# Design review: a nanobody against a bacterial VOC domain-containing protein

Target, a bacterial VOC domain-containing protein or one domain of it: MKITATVAQLRTTDLEGSIHFYTQRLGMTLAFRHQDFYAGIDTGGGTFHLKHTDEADPSVAYVRDAGHFHLYLQTDDAAALAAAFARRGVDIVEDVHETPWATREFVVEDDQGHTLYFGEPLRASP

Starting nanobody: QVQLVESVGGLVQPGDSLRLSCAASGPTYGINSMAWFRQVPGKEREFVSHIFGIGLTNYADSVEGRFTISRDSAKRTVYLQMNTLAPEDTAAYYCAAESVRRVSRRRRDHTLSWGQGTLVTVSS

Backbone model:
């Protein structure tokens, strides 16, 4: 027997605004929606969920201020994705850069302030 | 300051395996990821492997398929399993920890802490 999936949940005080951000700004797909309570977002590589809460999730500020992340999203072309996001007005809080461990990364904050890392593994060249 | 302590390396024969560990202590709350680097005398330190969280890993082409990085989250320890060792793997191996701190809305500081290094020698 095996675990067949993992699903992260993010909290939001504005479900409609968060759905708009992930679908319209990040180009992801709304997988399902249950009224103004809950939604699933399909990134193309998997699904995570948005849950409405009346109060701001205290993890948002903690993660942001401590330099952690809520999601790490792997991509095959970080530069192209960042450029597309920038054209749509996405708040890119750390520009595309190469890391010492052979990835190309950039960092985004969503409408709630969640920290999202996008990373592209690089292959060594000669 | 975060302290990183690597396990003792060793002298091994070609084809042997060796497992290195690196324990992090001190103010570890800011550690975002951990990595292994290696350095042959007279050359620059080179990337070996990296682990983000507990399972998102990346490897240098020269070691992929032979080396495996893993992490014991309960102990703040990272491991490097090195299989099918060759003389070209002879180097000082360094553990590194990345700390990330938000300085301002549009600026994050990335800081690497380094271990003292441990020598692995694969006889020729």
């Amino acid at each position: 027997m095996k675990i067949t999936a993992t699903v992260a949940q993010l909290r939001t005080t504005d479900l409609e605004g968060s759905i708009h951000f992930y679908t319209q700004r990040l180009g992801m797909t709304l997988a399902f929606r249950h009224q103004d309570f809950y939604a699933g977002i399909d990134t193309g590589g998997g699904t995570f969920h948005l849950k409405h809460t009346d109060e701001a999730d205290p993890s948002v500020a903690y993660v942001r201020d401590a330099g952690h992340f809520h999601l790490y999203l792997q991509t095959d072309d970080a530069a192209a994705l960042a450029a597309a996001f920038a054209r749509r007005g996405v708040d890119i809080v750390e520009d595309v850069h190469e890391t010492p461990w052979a990835t190309r990364e950039f960092v985004v904050e969503d409408d709630q302030g969640h920290t999202l890392y996008f990373g592209e593994p690089l292959r060594a060249s000669p | 300051q975060v302290q990183l302590v690597e396990s003792v390396g060793g002298l091994v024969q070609p084809g042997d395996s060796l497992r290195l560990s690196c324990a992090a202590s001190g103010p570890t709350y800011g550690i975002n990821s951990m990595a292994w680097f290696r350095q042959v005398p007279g050359k620059e330190r080179e990337f070996v492997s990296h682990i983000f969280g507990i399972g998102l890993t990346n490897y240098a082409d020269s070691v992929e398929g032979r080396f495996t990085i893993s992490r014991d989250s309960a102990k703040r320890t990272v491991y490097l399993q090195m299989n099918t060792l060759a003389p070209e793997d002879t180097a000082a191996y360094y553990c590194a920890a990345e700390s990330v701190r938000r300085v301002s809305r549009r600026r994050r500081d990335h800081t690497l802490s380094w271990g003292q290094g441990t020598l692995v020698t694969v006889s020729s």

The starting nanobody covered three patches of the target: the P100–W101–A102 loop, an aromatic surface of F69, Y72 and Y117, and an acidic region of D91, E94 and E109. Its framework and CDR2 met the loop, CDR2 also lay against the aromatics, and CDR3 reached both the loop and the acids.

All structures and binding outcomes here were computed, not measured. Numbering is sequential along each chain and follows no antibody scheme. Each step mutated the baseline, the best nanobody up to that point.

## Step 1: S33→G + V100→P + R108→K

Predicted binding was reduced, and the variant could not be placed reliably. Binder S33 had grazed target W101, V100 had rested on G67, and R108 had formed a salt bridge with E109. Lysine kept the charge, but glycine and proline may have altered the loop shapes.

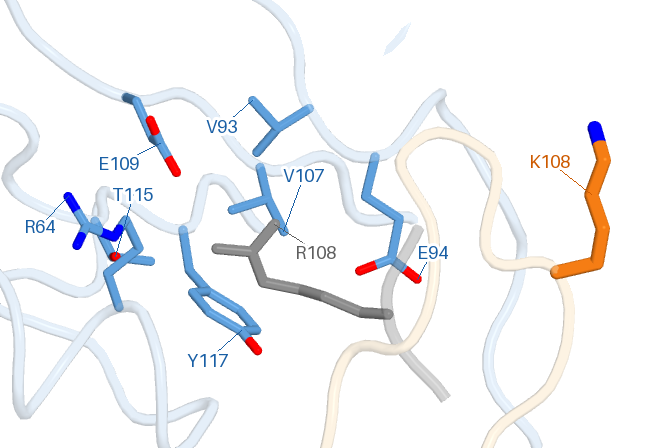
R108→K overlaid on the baseline pose near target E94 and E109, with the old side chain gray, the new one orange and target residues blue. The close-ups each come from a single predicted structure, whose polar contacts are dashed; the text counts only contacts that most of the models share.

## Step 2: N58→Y + E98→I + R102→W + R108→K

These mutations reduced predicted binding and left no dependable pose. Binder N58 had hydrogen-bonded to the backbone of target W101 and A102, while R102 had paired with D65 and E109. Bulky aromatics probably could not reproduce those polar contacts.

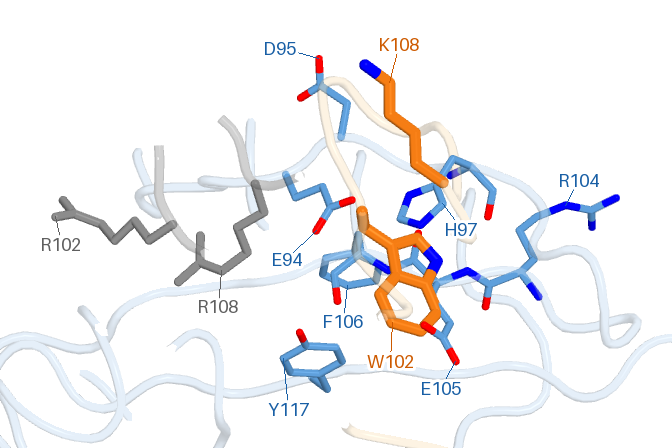
R102→W + R108→K overlaid on the baseline pose, with target E94, H97 and Y117.

## Step 3: H50→R + F52→L + L56→M + R105→E

Predicted binding was reduced, with the binding geometry uncertain. Binder H50 had hydrogen-bonded to target W101, and R105 had paired with D91. Glutamate at 105 would plausibly repel that aspartate.

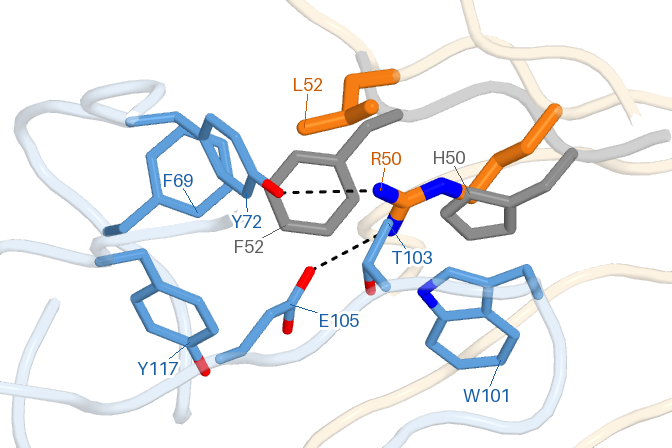
F52→L + H50→R with target F69, Y72 and W101.

## Step 4: F52→Y + L56→Y + R108→I + L112→D

The result was reduced predicted binding and no trustworthy complex. Binder L112 had lain against target P100 and W101, a nonpolar surface likely to disfavor aspartate. Isoleucine at 108 also removed the charge that had paired with target E109.

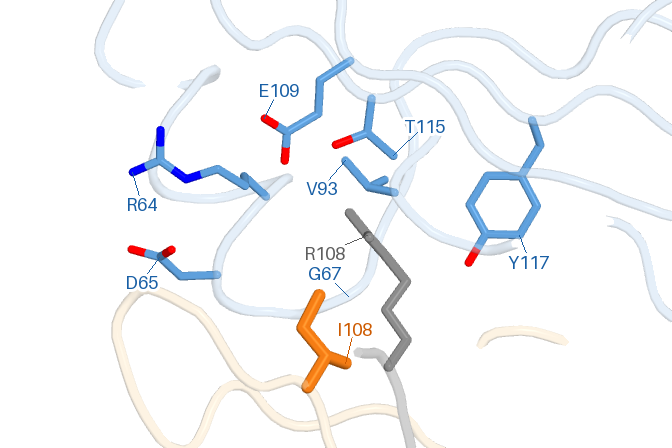
R108→I overlaid on the baseline pose, with target V93 and E109.

## Step 5: N32→Y + H110→F

This pair reduced predicted binding, and no clear pose emerged. Binder N32 had only skimmed target G67–F69 and Y117. Binder H110 had made a hydrogen bond to target E94, which a phenylalanine side chain cannot supply.

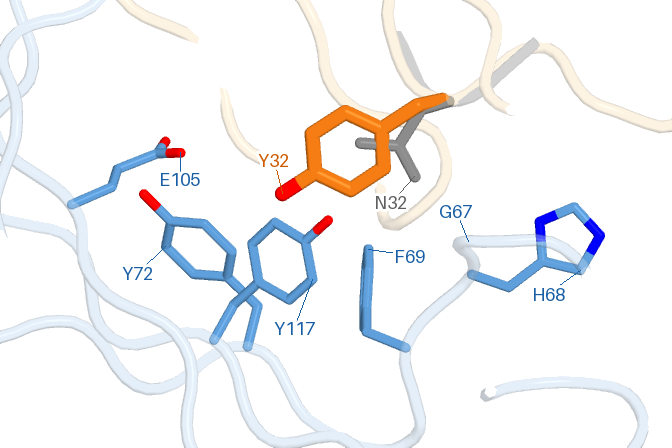
N32→Y overlaid on the baseline pose, with target H68, F69 and Y117.

## Step 6: Y29→S + A35→L + F52→Y + L56→Y

Predicted binding was reduced, so the starting nanobody remained the baseline. Binder F52 and L56 had both contacted target Y72. Two tyrosines may have crowded that surface, although there was no reliable structure to confirm it.

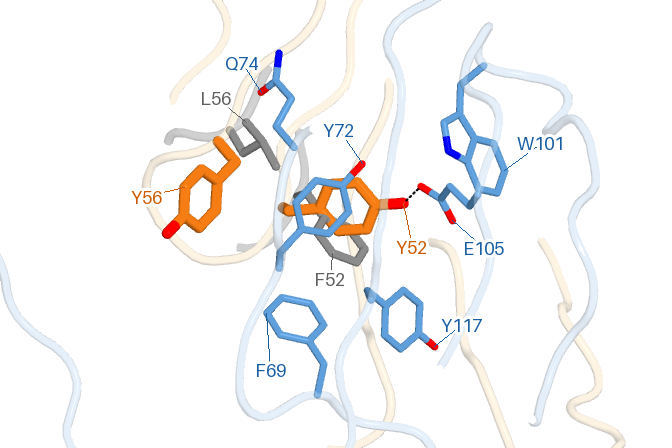
F52→Y + L56→Y with target F69, Y72 and Q74.

## Step 7: N32→L + F52→N + Y59→S + R108→F

Predicted binding improved, and all four mutations were carried forward. Binder L32 settled against target F69 and Y117, which F52 had covered, while N52 only brushed Y72. Binder F108 gave up the salt bridge to target E109 and lay across V93, E94 and V107, where the valines probably suited its nonpolar ring.

Binder R105 took over the pairing with target E109, I54 reached F69, and D61 paired with R123, while R102 lost D65. Position 59 made no lasting contact before or after.

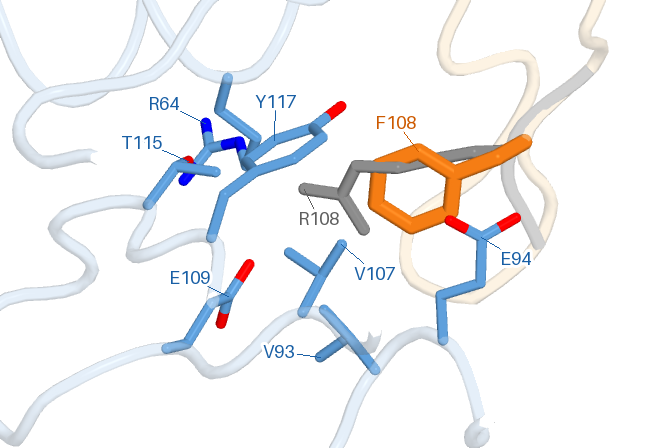
R108→F with target V93, E94, V107 and E109.

## Step 8: Y29→E + G30→N + L32→F + I54→V

This set improved predicted binding and became the baseline. Binder F32 reached target Y72 as well as F69 and Y117, and V54 kept isoleucine's contacts with F69 and Y72. Binder E29 and N30 were peripheral.

Elsewhere, binder N52 and R102 gained hydrogen bonds to target Y72 and T115 respectively. Binder L56 reached target Q74, while F47 lost A102. Fuller coverage of the aromatic patch may have contributed.

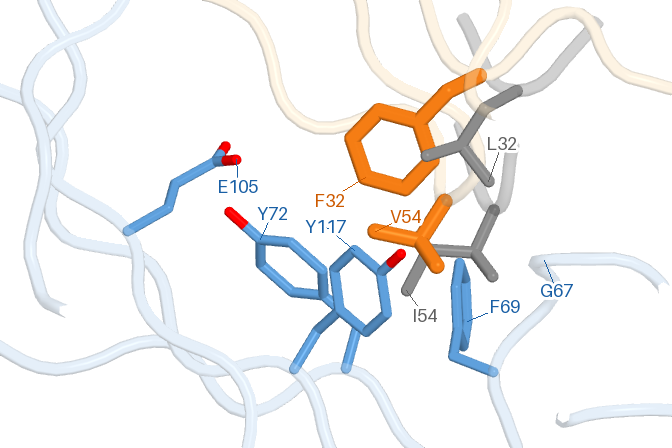
L32→F + I54→V with target F69, Y72 and Y117.

## Step 9: R101→K + H110→R

Predicted binding improved, and both mutations were kept. Where binder H110 had hydrogen-bonded to target E94, arginine formed a salt bridge with it and also lay against Y117, hydrogen-bonding there too. Its length and charge were the likelier cause, since binder position 101 made no stable contact, but the mutations were not tested separately. The gain came despite binder F32 losing its contact with target Y72 and N52 losing its hydrogen bond.

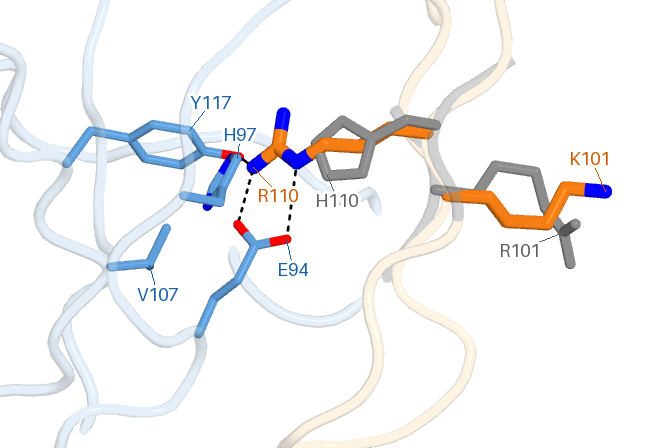
H110→R + R101→K with target E94 and Y117.

## Step 10: N58→K + R106→Y + F108→Y + R110→Y

Predicted binding was sharply reduced, with no credible pose. Tyrosines could not keep the salt bridges from binder R106 and R110 to target D91 and E94. Lysine may also have disrupted the hydrogen bonds from binder N58 to the target backbone.

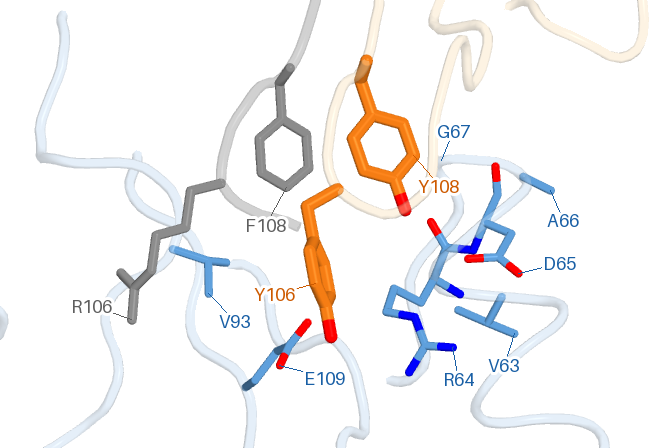
R106→Y + F108→Y overlaid on the baseline pose, with target R64, V93 and E109.

## Step 11: S33→T + R105→S + R106→K + F108→W

A large reduction in predicted binding followed, and the pose was unresolved. Serine removed the charge with which binder R105 had bridged target D91 and E109. Tryptophan may have been too large for the spot beside target V93 and V107.

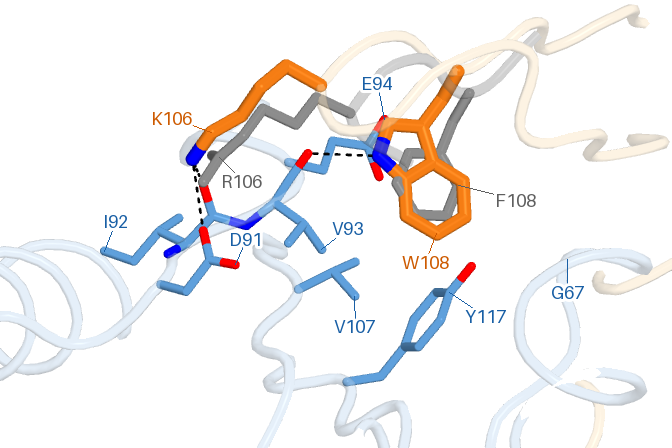
F108→W + R106→K with target D91, V93 and V107.

## Step 12: F32→L + S33→N + G53→D

These mutations improved predicted binding and entered the baseline. Binder L32 retained target F69 and Y117, so those contacts did not require a ring. Binder N33 pressed against target W101, which serine had only grazed, and D53 added a contact with F69. Both larger side chains may have filled gaps at the interface.

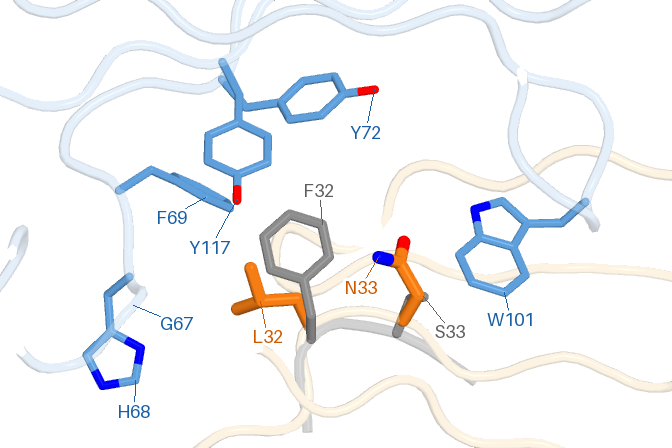
F32→L + S33→N with target F69, W101 and Y117.

## Step 13: E29→Y + L32→N + N33→S + D53→W

Predicted binding was greatly reduced. Binder N32 lost target F69 and scarcely reached Y117, and S33 only brushed W101. Binder W53 still met target F69, Y29 stayed marginal, and L112 gained P100. Looser CDR1 packing was a plausible cause, though the bulk or lost charge at 53 could also have mattered.

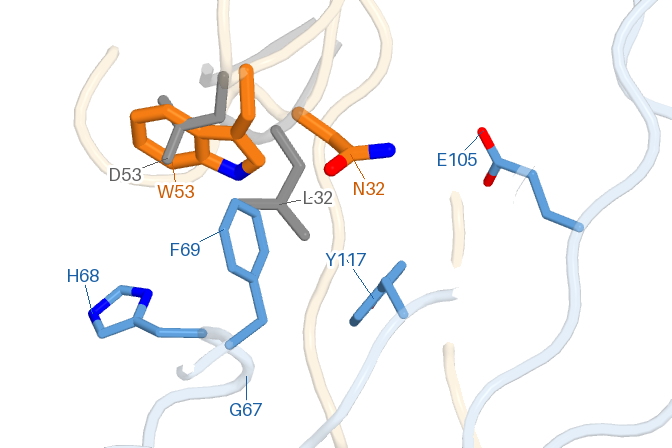
L32→N + D53→W with target F69 and Y117.

## Step 14: E29→D + A35→L + R110→I + L112→S

This combination strongly reduced predicted binding and gave no reliable placement. Isoleucine could not replace the polar bonds from binder R110 to target E94 and Y117. Serine offered much less nonpolar surface than binder L112 had presented to target W101.

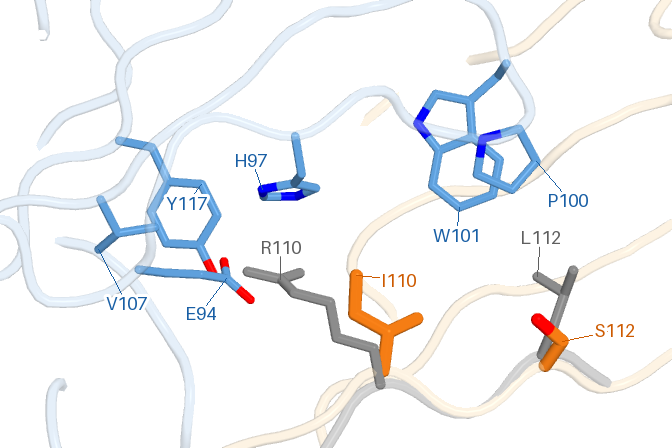
R110→I + L112→S overlaid on the baseline pose, with target E94, W101 and Y117.

## Step 15: L32→Q + A35→M + L56→F + R105→F

Predicted binding was markedly reduced, leaving the pose in doubt. Polar glutamine probably suited target F69 and Y117 less well than leucine, and phenylalanine could not maintain the salt bridges from binder R105 to target D91 and E109.

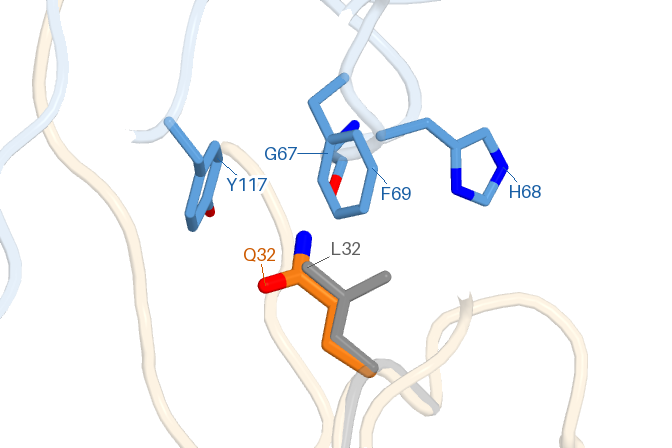
L32→Q overlaid on the baseline pose, with target F69 and Y117.

## Step 16: N33→P + L56→R + R105→K + L112→I

Predicted binding was much reduced, and no convincing complex emerged. Binder N33 and L112 had both contacted target W101, and L56 had covered Y72 and Q74. Proline may have distorted CDR1, and arginine added charge where leucine had fitted. Whether lysine alone could serve at 105 remained unknown.

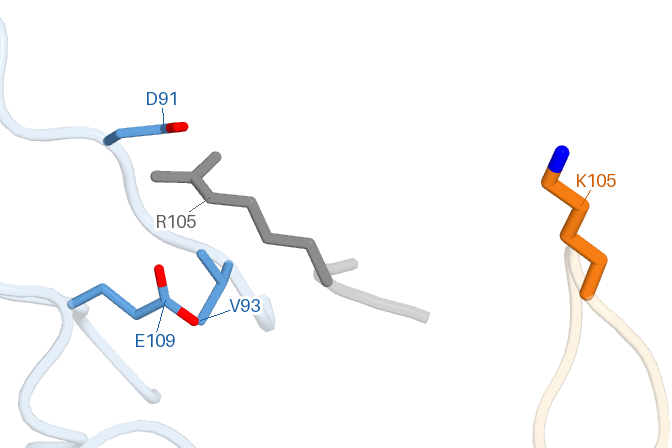
R105→K overlaid on the baseline pose, with target D91, V93 and E109.

## The resulting design

The best design came from step 12 and built on steps 7, 8 and 9. Its net mutations were Y29→E + G30→N + N32→L + S33→N + F52→N + G53→D + I54→V + Y59→S + R101→K + R108→F + H110→R. Predicted binding was greatly improved over the start, with moderate confidence in the modelled interface.

Final nanobody: QVQLVESVGGLVQPGDSLRLSCAASGPTENILNMAWFRQVPGKEREFVSHINDVGLTNSADSVEGRFTISRDSAKRTVYLQMNTLAPEDTAAYYCAAESVKRVSRRRFDRTLSWGQGTLVTVSS

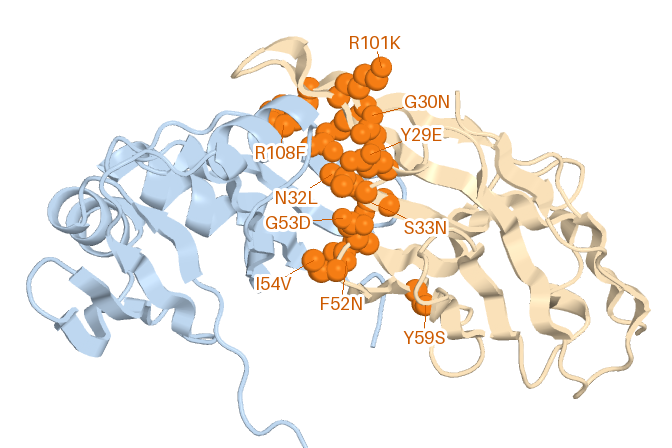
The final complex, with the target pale blue, the binder pale orange and side chains that differ from the start as orange spheres.

## What this target wants from a binder

On the target's aromatic patch, the predictions favored leucine or phenylalanine at binder position 32, supported by D53 and the aliphatic V54 and L56. Around target P100 and W101, they favored close packing from binder N33, F37, F47, E98 and L112, with hydrogen bonds from H50 and N58. Facing the target's acids, they favored arginines at binder positions 102, 105, 106 and 110, but phenylalanine at 108, against target V93 and V107.

The predictions disfavored sets that replaced those arginines, put a polar residue at 32 or 112, swapped L56 for something longer or bulkier, or disturbed H50 or N58. Every step combined mutations, so these preferences for individual positions were inferred rather than isolated.